The target was a bacterial plasmid stabilisation system protein.

Target sequence: MYLVELMPKAIKDLKNIPKPQARKIVDKIQVLENGLTGNIKKLTNFSPEYRLRIGNYRVLFEIEDHTILIYRVLHRKTAYTQR

Starting antibody Fv, numbered sequentially along each chain: VH: EVQLVESGGGLVQPGGSLRLSCAASGFPMIIHQMNWVRQAPGKGLEWVGEILNFVGDYTTHYAESVKGRFTISRDDSKNSLYLQMNSLKTEDTAVYYCARYVAIQRRPYAFAYSLYPWGQGTTVTVSS VL: DIVMTQTPLSLSVTPGQPASISCKSSQSLLDSDGLTQLNWVLQKPGQSPQRLIYEISNRASGVPDRFSGSGSGTDFTLKISRVEAEDVGVYYCMQLLSLPTFGQGTKLEIK

Predicted structure:
Amino acid sequence: MYLVELMPKAIKDLKNIPKPQARKIVDKIQVLENGLTGNIKKLTNFSPEYRLRIGNYRVLFEIEDHTILIYRVLHRKTAYTQR
Amino acid sequence: EVQLVESGGGLVQPGGSLRLSCAASGFPMIIHQMNWVRQAPGKGLEWVGEILNFVGDYTTHYAESVKGRFTISRDDSKNSLYLQMNSLKTEDTAVYYCARYVAIQRRPYAFAYSLYPWGQGTTVTVSS
Amino acid sequence: DIVMTQTPLSLSVTPGQPASISCKSSQSLLDSDGLTQLNWVLQKPGQSPQRLIYEISNRASGVPDRFSGSGSGTDFTLKISRVEAEDVGVYYCMQLLSLPTFGQGTKLEIK
């Protein structure tokens, strides 16, 4: 079981996403509390190290012990050019 | 070890006010919609109201029986949920529970929902 | 609002025998994603409510497999294949399609 924590930029990112999509993204982030499931990839030489794919969006996060730190929620076209 | 703990219940006269708190631990409240549910003595469960998470703009909804008298709020930085009860009536006498709205993924973009966990409850008695 | 109606309201069962509880909703509980948002909740004597079943038939973690849920549309059933003493309490159906509403509850007792 993981503690999930949203960083300030991730909160701001989510507020700028249309509500139906943002709701489903947050529901999917909720699921991470129960384990690292879904379309997750570890990124080589990138920070944050992990990416969860949700439709056209990418959730960028780190894992520290039992804490998942959500840094960004970005559209796939901009996910790897913004830090 | 997710947990919810209600507090602030007590004895109050009709027309009075009372503020309940619900402290969340073991999970970050910010991503969850939260609920208040009550149970009058010897009666069934009655939903009181909800407050959405930040992506839902913290929108609140209430049962008709409490609308205009009760106000739900939250402070995500304190992992806390609140119920302000005004103009209390004897029929508001109940044990008040908070409950977390959770999503369970059934398909990639389809979620079932449930209420988990429930708190232990706090008792409100409205009597002369 | 969606009205949830349970029958029976009280049920007395000999240990080891089956029990069945009916729940009817005033409208379909099927959502736009094809899921039916029907839950069962148990409140044991002196305890807070606890989740039992979500989306008609899915047992919550730690719920014994003698509990099963079924139904569709507006008609739902909770079954206990062999009632045990620990199963006493009040069972509620609850819908989460819209603003939450509960059935009246069914009190299960051991005779």

All structures and binding effects described here were predicted computationally, and none was measured.

In trial 1, the binder carrying VH Y109F was predicted to bind about as well as the starting design. VH Tyr109, in CDR-H3, lay against target Ile54 and Gly55 and formed a hydrogen bond to the Gly55 backbone, while its own main chain bonded to target Lys24. Phenylalanine, which lacks the hydroxyl, lost only the bond to Gly55, suggesting that this bond contributed little. The starting design remained the running best.

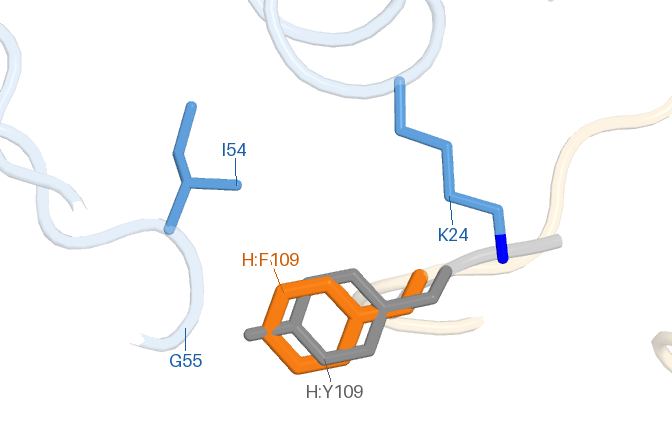
VH Y109F beside target Lys24, Ile54 and Gly55, with the old side chain in gray, the new one in orange and target residues in blue. Dashes in these pictures mark polar contacts in a single prediction; the discussion ignores those that don't recur across predictions.

In trial 2, the computed outcome of VH V102Q was no real change in binding. VH Val102, in CDR-H3, only grazed target Gln30. The longer, polar glutamine also brushed target Asn34 but formed no firm interaction with either residue, as might be expected at the margin of an interface. The mutation was not kept.

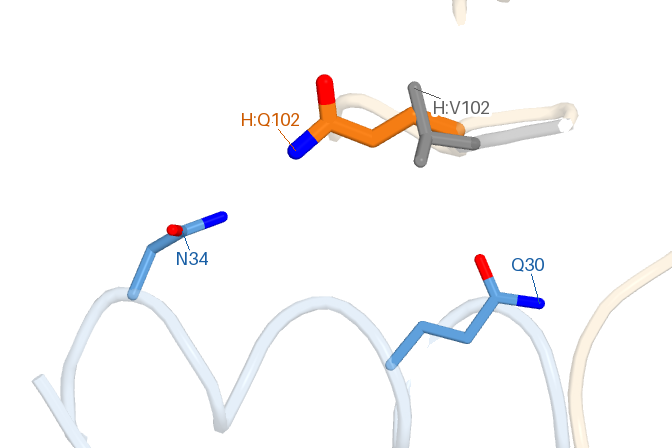
VH V102Q with target Gln30 and Asn34.

In trial 3, VH F54H was expected to lower affinity for the target sharply. VH Phe54, in CDR-H2, nestled against Leu6 on a target strand and Ile11, Leu14 and Lys15 on a target helix. The histidine variant could not be placed reliably on the target, so its contacts were unknown. A smaller, more polar ring was plausibly a poor match for this largely aliphatic patch, and phenylalanine was retained.

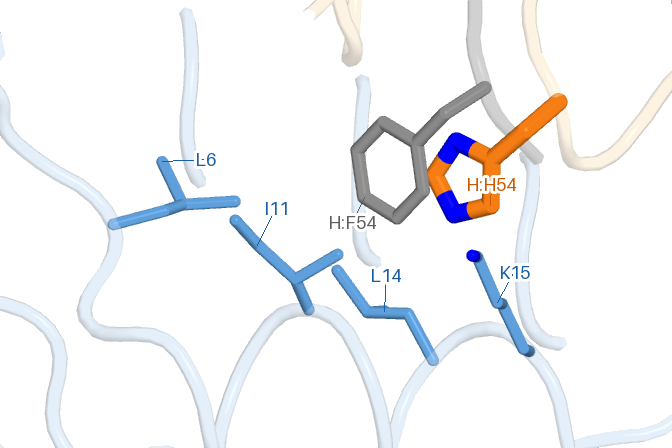
VH F54H with target Leu6, Ile11, Leu14 and Lys15.

In trial 4, the VH A110S change was modelled as neutral for binding. Neither alanine nor serine at this CDR-H3 position made a persistent contact with the target, so the added hydroxyl apparently had nothing to engage or disturb there. The running best was unchanged.

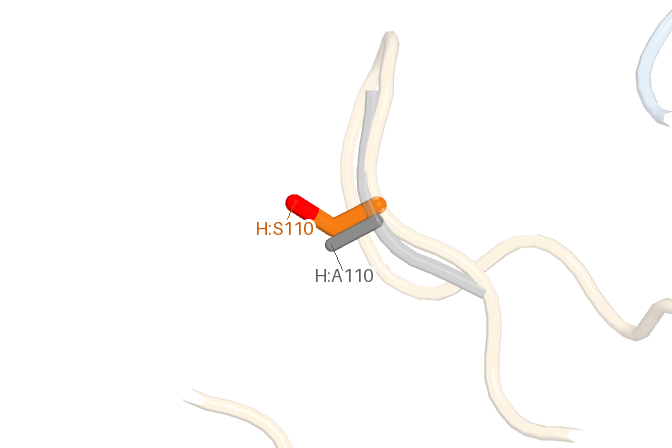
VH A110S, with no target residue near enough to be drawn.

In trial 5, the prediction for VH A103H placed it far below the running best. VH Ala103, in CDR-H3, rested against target Asp27, and its backbone formed a hydrogen bond to Gln30 on the same target helix. No dependable binding geometry emerged with histidine. With the main chain so close to the helix, there may have been no room for an imidazole ring. Alanine was kept.

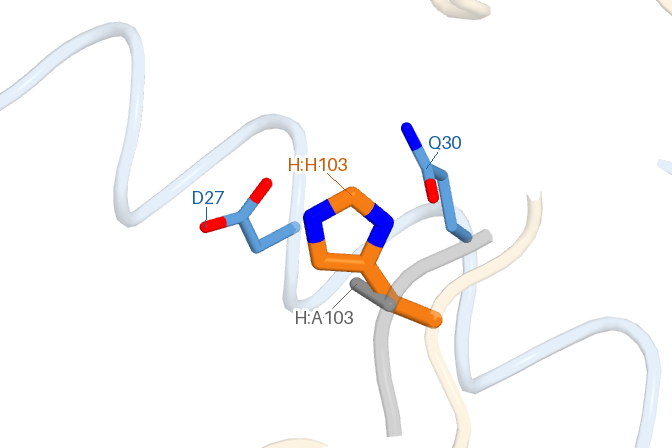
VH A103H with target Asp27 and Gln30.

In trial 6, VH F54Y was detrimental to predicted binding. Tyrosine preserved the contacts of VH Phe54 with target Ile11 and Lys15 but lost those with Leu6 and Leu14. Elsewhere, VH Phe111 lost contact with target Lys24. Burying a hydroxyl without a partner is costly, which may have shifted the ring away from the leucines. The mutation was discarded.

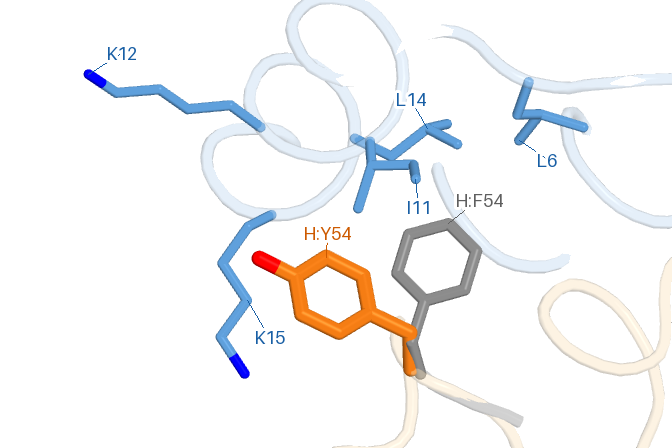
VH F54Y with target Leu6, Ile11, Lys12, Leu14 and Lys15.

In trial 7, the binder carrying VH F54W was predicted to be much weaker than the running best. Whereas phenylalanine had covered target Leu6, Ile11, Leu14 and Lys15, the tryptophan variant gave no trustworthy model of the complex. The larger indole may have been hard to accommodate in this particular design, but there were no contacts to confirm that reading. VH Phe54 again stayed.

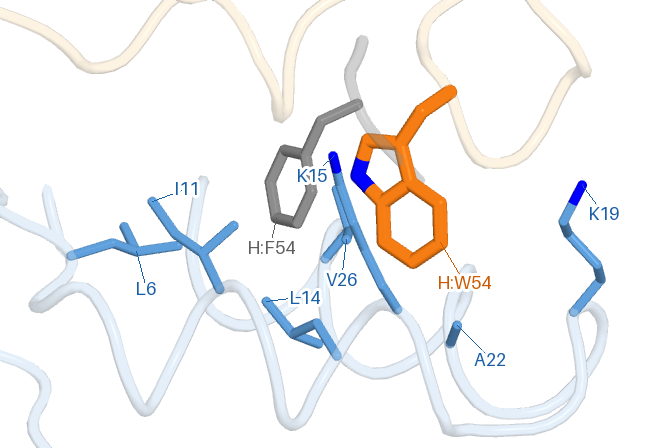
VH F54W with surrounding target residues, including Leu6, Ile11, Leu14 and Lys15.

In trial 8, the computed outcome of VH Q105E was a gain in binding. VH Gln105, in CDR-H3, had formed a hydrogen bond to target Lys28 and lain against both Lys28 and Val31. Glutamate gave up the Val31 contact but stayed against Lys28 and formed a salt bridge with it. VH Tyr109 also gained a hydrogen bond to the backbone of target Arg53. Because glutamine and glutamate are nearly identical in shape, the gain most likely came from placing a negative charge beside the lysine. This variant became the running best.

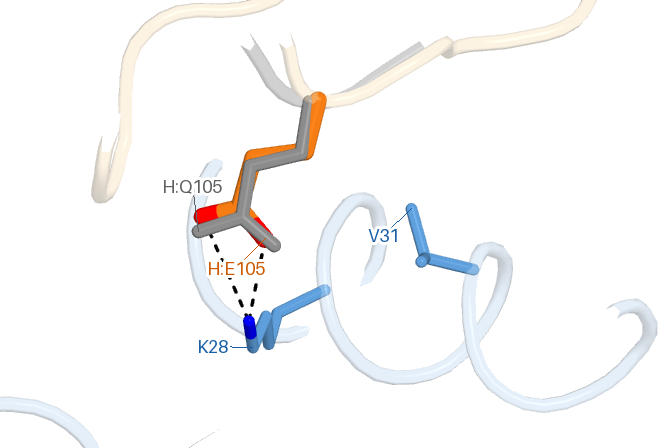
VH Q105E with target Lys28 and Val31.

In trial 9, VH F111D was expected to lower affinity greatly. In the running best, VH Phe111 of CDR-H3 lay across target Asp27, Lys28 and Val31. Aspartate formed a salt bridge with Lys28, but it lost the ring's packing and brought a negative charge close to Asp27. The bond from VH Tyr109 to target Arg53 also disappeared. Lost packing and repulsion probably outweighed the new ion pair, and the mutation was not carried forward.

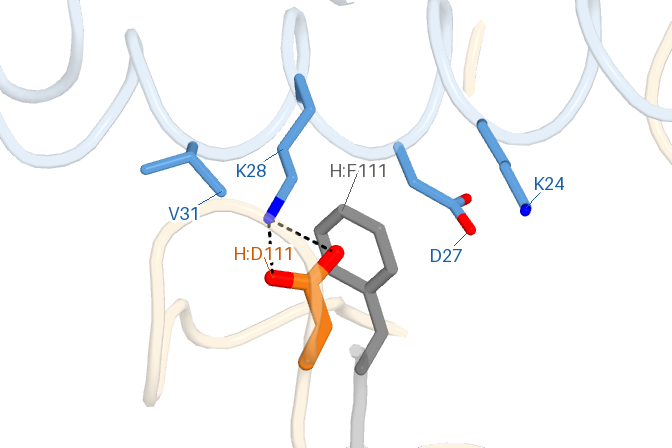
VH F111D with target Lys24, Asp27, Lys28 and Val31.

In trial 10, the VH Y101V change was predicted to be neutral for binding. Both tyrosine and valine at this CDR-H3 position made only glancing contact with target Gln30, so the aromatic ring seemed to add little to the interface. VH Phe111 lost its contact with target Val31 at no evident cost. The running best kept VH Tyr101.

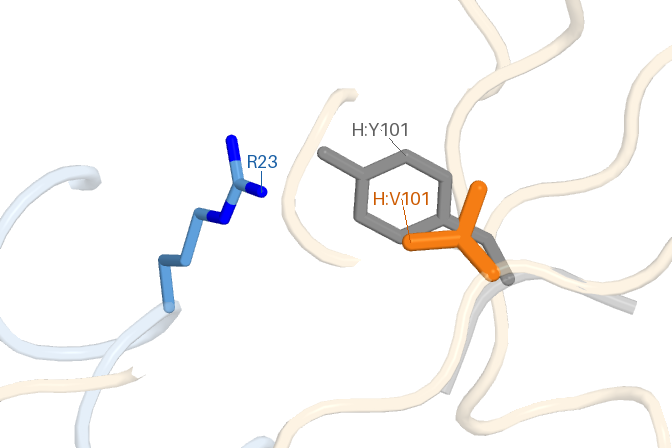
VH Y101V with target Arg23.

In trial 11, modelling of VH Y109L against the target placed it above the running best. Leucine kept the main-chain hydrogen bond to target Lys24 and the contact with target Ile54, while the tyrosine's bond to the backbone of target Arg53 was lost. No new contact explained the improvement. Since phenylalanine had been neutral in the starting design, a better fit of the aliphatic side chain against Ile54 seemed more likely than a benefit from removing the hydroxyl alone. The mutation joined VH Q105E in the running best.

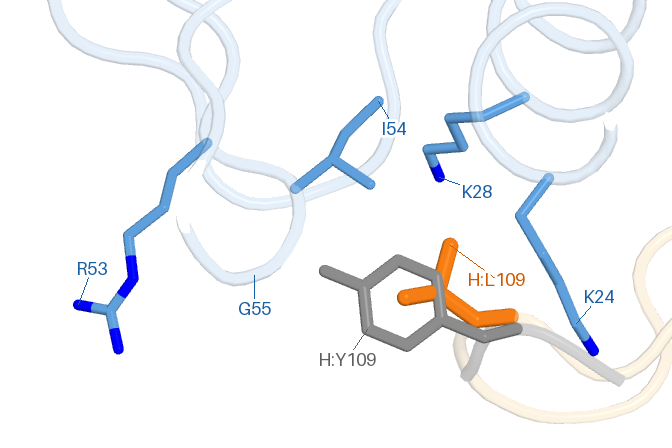
VH Y109L with target Lys24, Lys28, Arg53, Ile54 and Gly55.

In trial 12, VH H32F was beneficial for predicted binding. Histidine and phenylalanine at this CDR-H1 position both leaned on target Gln30. The difference appeared nearby, where VH Pro28 extended its contact from target Val4 to the flanking strand residues Leu3 and Glu5. The larger, less polar ring may have seated the loop more closely against that strand. The mutation was added to the running best.

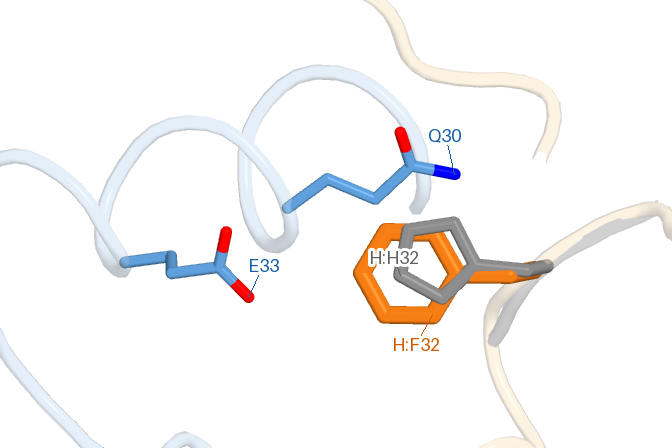
VH H32F with target Gln30 and Glu33.

In trial 13, the binder carrying VH I31K was predicted to bind far more weakly than the running best. VH Ile31, in CDR-H1, sat among target Leu6, Val26 and Gln30, bridging strand and helix, and its backbone formed a hydrogen bond to Gln30. The position of the lysine variant on the target was uncertain. Forcing a charge into this mostly nonpolar site was a likely cause of the loss, and isoleucine was retained.

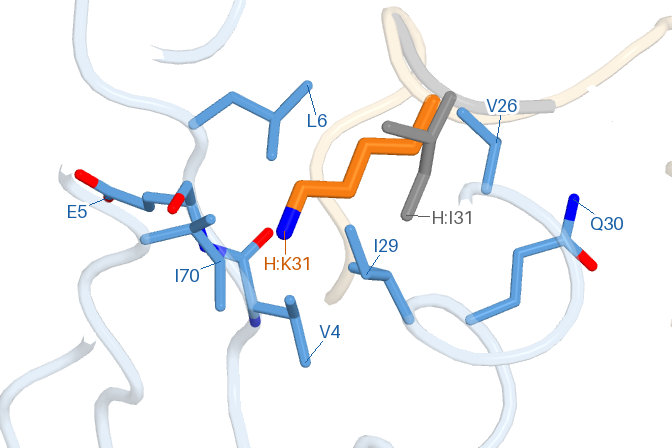
VH I31K, laid onto the earlier design's pose, with target residues including Leu6, Val26, Ile29 and Gln30.

In trial 14, the computed outcome of VH F54W, now made alongside VH H32F/Q105E/Y109L, was no real change in binding. Tryptophan reproduced the contacts with target Leu6, Ile11, Leu14 and Lys15 and added a hydrogen bond to the Ile11 backbone. VH Asp57 gained a salt bridge with target Lys15, VH Ile31 exchanged target Val26 for Val4, and VH Pro28 lost target Leu3 and Glu5. These gains and losses appeared to cancel. The contrast with trial 7 suggested that tolerance of the indole depended on the rest of the binder, although no single intervening mutation could be credited. The running best kept VH Phe54.

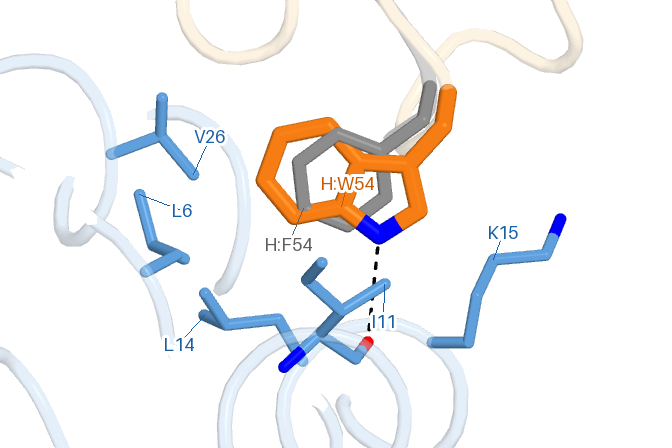
VH F54W with target Leu6, Ile11, Leu14, Lys15 and Val26.

In trial 15, VH F111H was expected to lower affinity for the target. VH Phe111 now spanned target Lys24, Asp27, Lys28 and Val31, whereas histidine reached only Asp27. Although this helix face is rich in charged residues, their methylene groups and the valine offer a nonpolar surface, which the smaller, more polar ring presumably covered less well. The mutation was dropped.

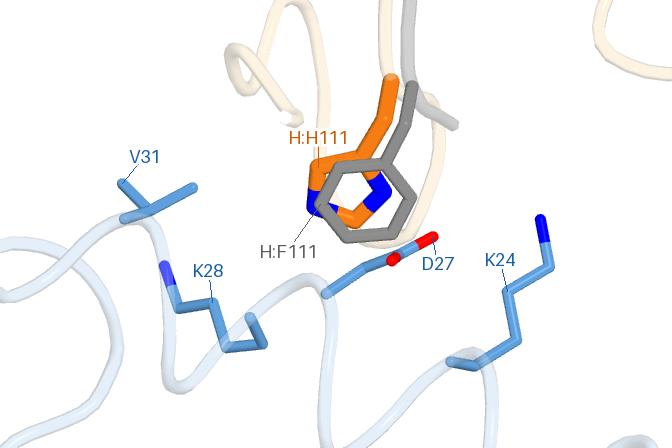
VH F111H with target Lys24, Asp27, Lys28 and Val31.

In trial 16, the VH F111R change was predicted to hurt binding severely. Arginine lay against target Asp27 and formed a salt bridge with it, but lost the ring's other contacts and placed a positive charge near target Lys28. Contacts also shifted elsewhere: VH Pro28 traded target Leu3 and Glu5 for Leu6, VH Ile31 gained target Ile29, and VH Phe54 lost target Leu6 while gaining a backbone hydrogen bond to target Lys19. The result mirrored that for aspartate, suggesting that either charge here attracted one target neighbor only to repel the other. Phenylalanine was kept.

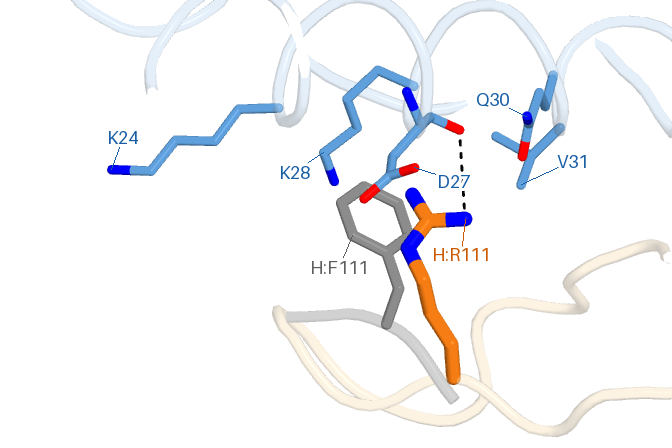
VH F111R with target Lys24, Asp27, Lys28, Gln30 and Val31.

The best design overall was that of trial 12, carrying VH H32F/Q105E/Y109L with VL unchanged. It was predicted to bind far better than the starting design, and its interface was modelled with confidence.

Final sequence: VH: EVQLVESGGGLVQPGGSLRLSCAASGFPMIIFQMNWVRQAPGKGLEWVGEILNFVGDYTTHYAESVKGRFTISRDDSKNSLYLQMNSLKTEDTAVYYCARYVAIERRPLAFAYSLYPWGQGTTVTVSS VL: DIVMTQTPLSLSVTPGQPASISCKSSQSLLDSDGLTQLNWVLQKPGQSPQRLIYEISNRASGVPDRFSGSGSGTDFTLKISRVEAEDVGVYYCMQLLSLPTFGQGTKLEIK

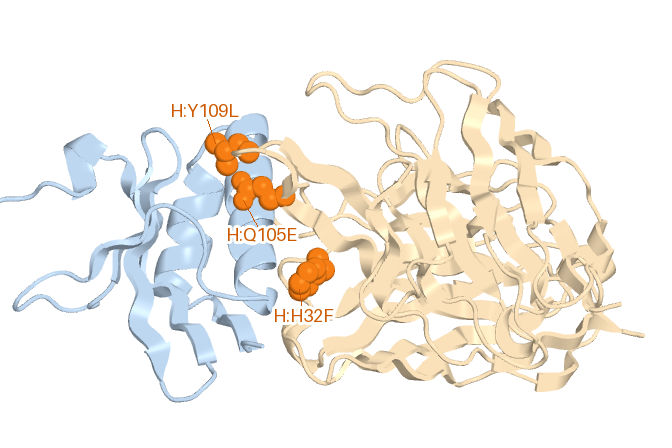
The whole final complex, with the target in pale blue, the binder in pale orange and the side chains that differ from the start as orange spheres.

Taken together, the predictions favored nonpolar side chains at the main packing sites. VH Ile31 suited the surface around target Leu6 and Val26, VH Phe54 the patch formed by target Leu6, Ile11 and Leu14, and VH Phe111 the target helix from Lys24 to Val31. They also favored a small residue at VH position 103, phenylalanine at VH 32, leucine at VH 109 against target Ile54, and glutamate at VH 105 opposite target Lys28. Further salt bridges, present but not tested by mutation, joined VH Asp57 to target Lys19, VH Arg100 to target Glu33 and VL Asp33 to target Lys24.

The predictions disfavored lysine at VH 31, a bulky histidine at VH 103, histidine or tyrosine at VH 54, and histidine or either charge at VH 111. Tryptophan at VH 54 was at best tolerated, and the mutations tried at VH 101, 102 and 110 made little difference. An added charge improved predicted binding only where it met an opposite charge while preserving the shape of the side chain it replaced.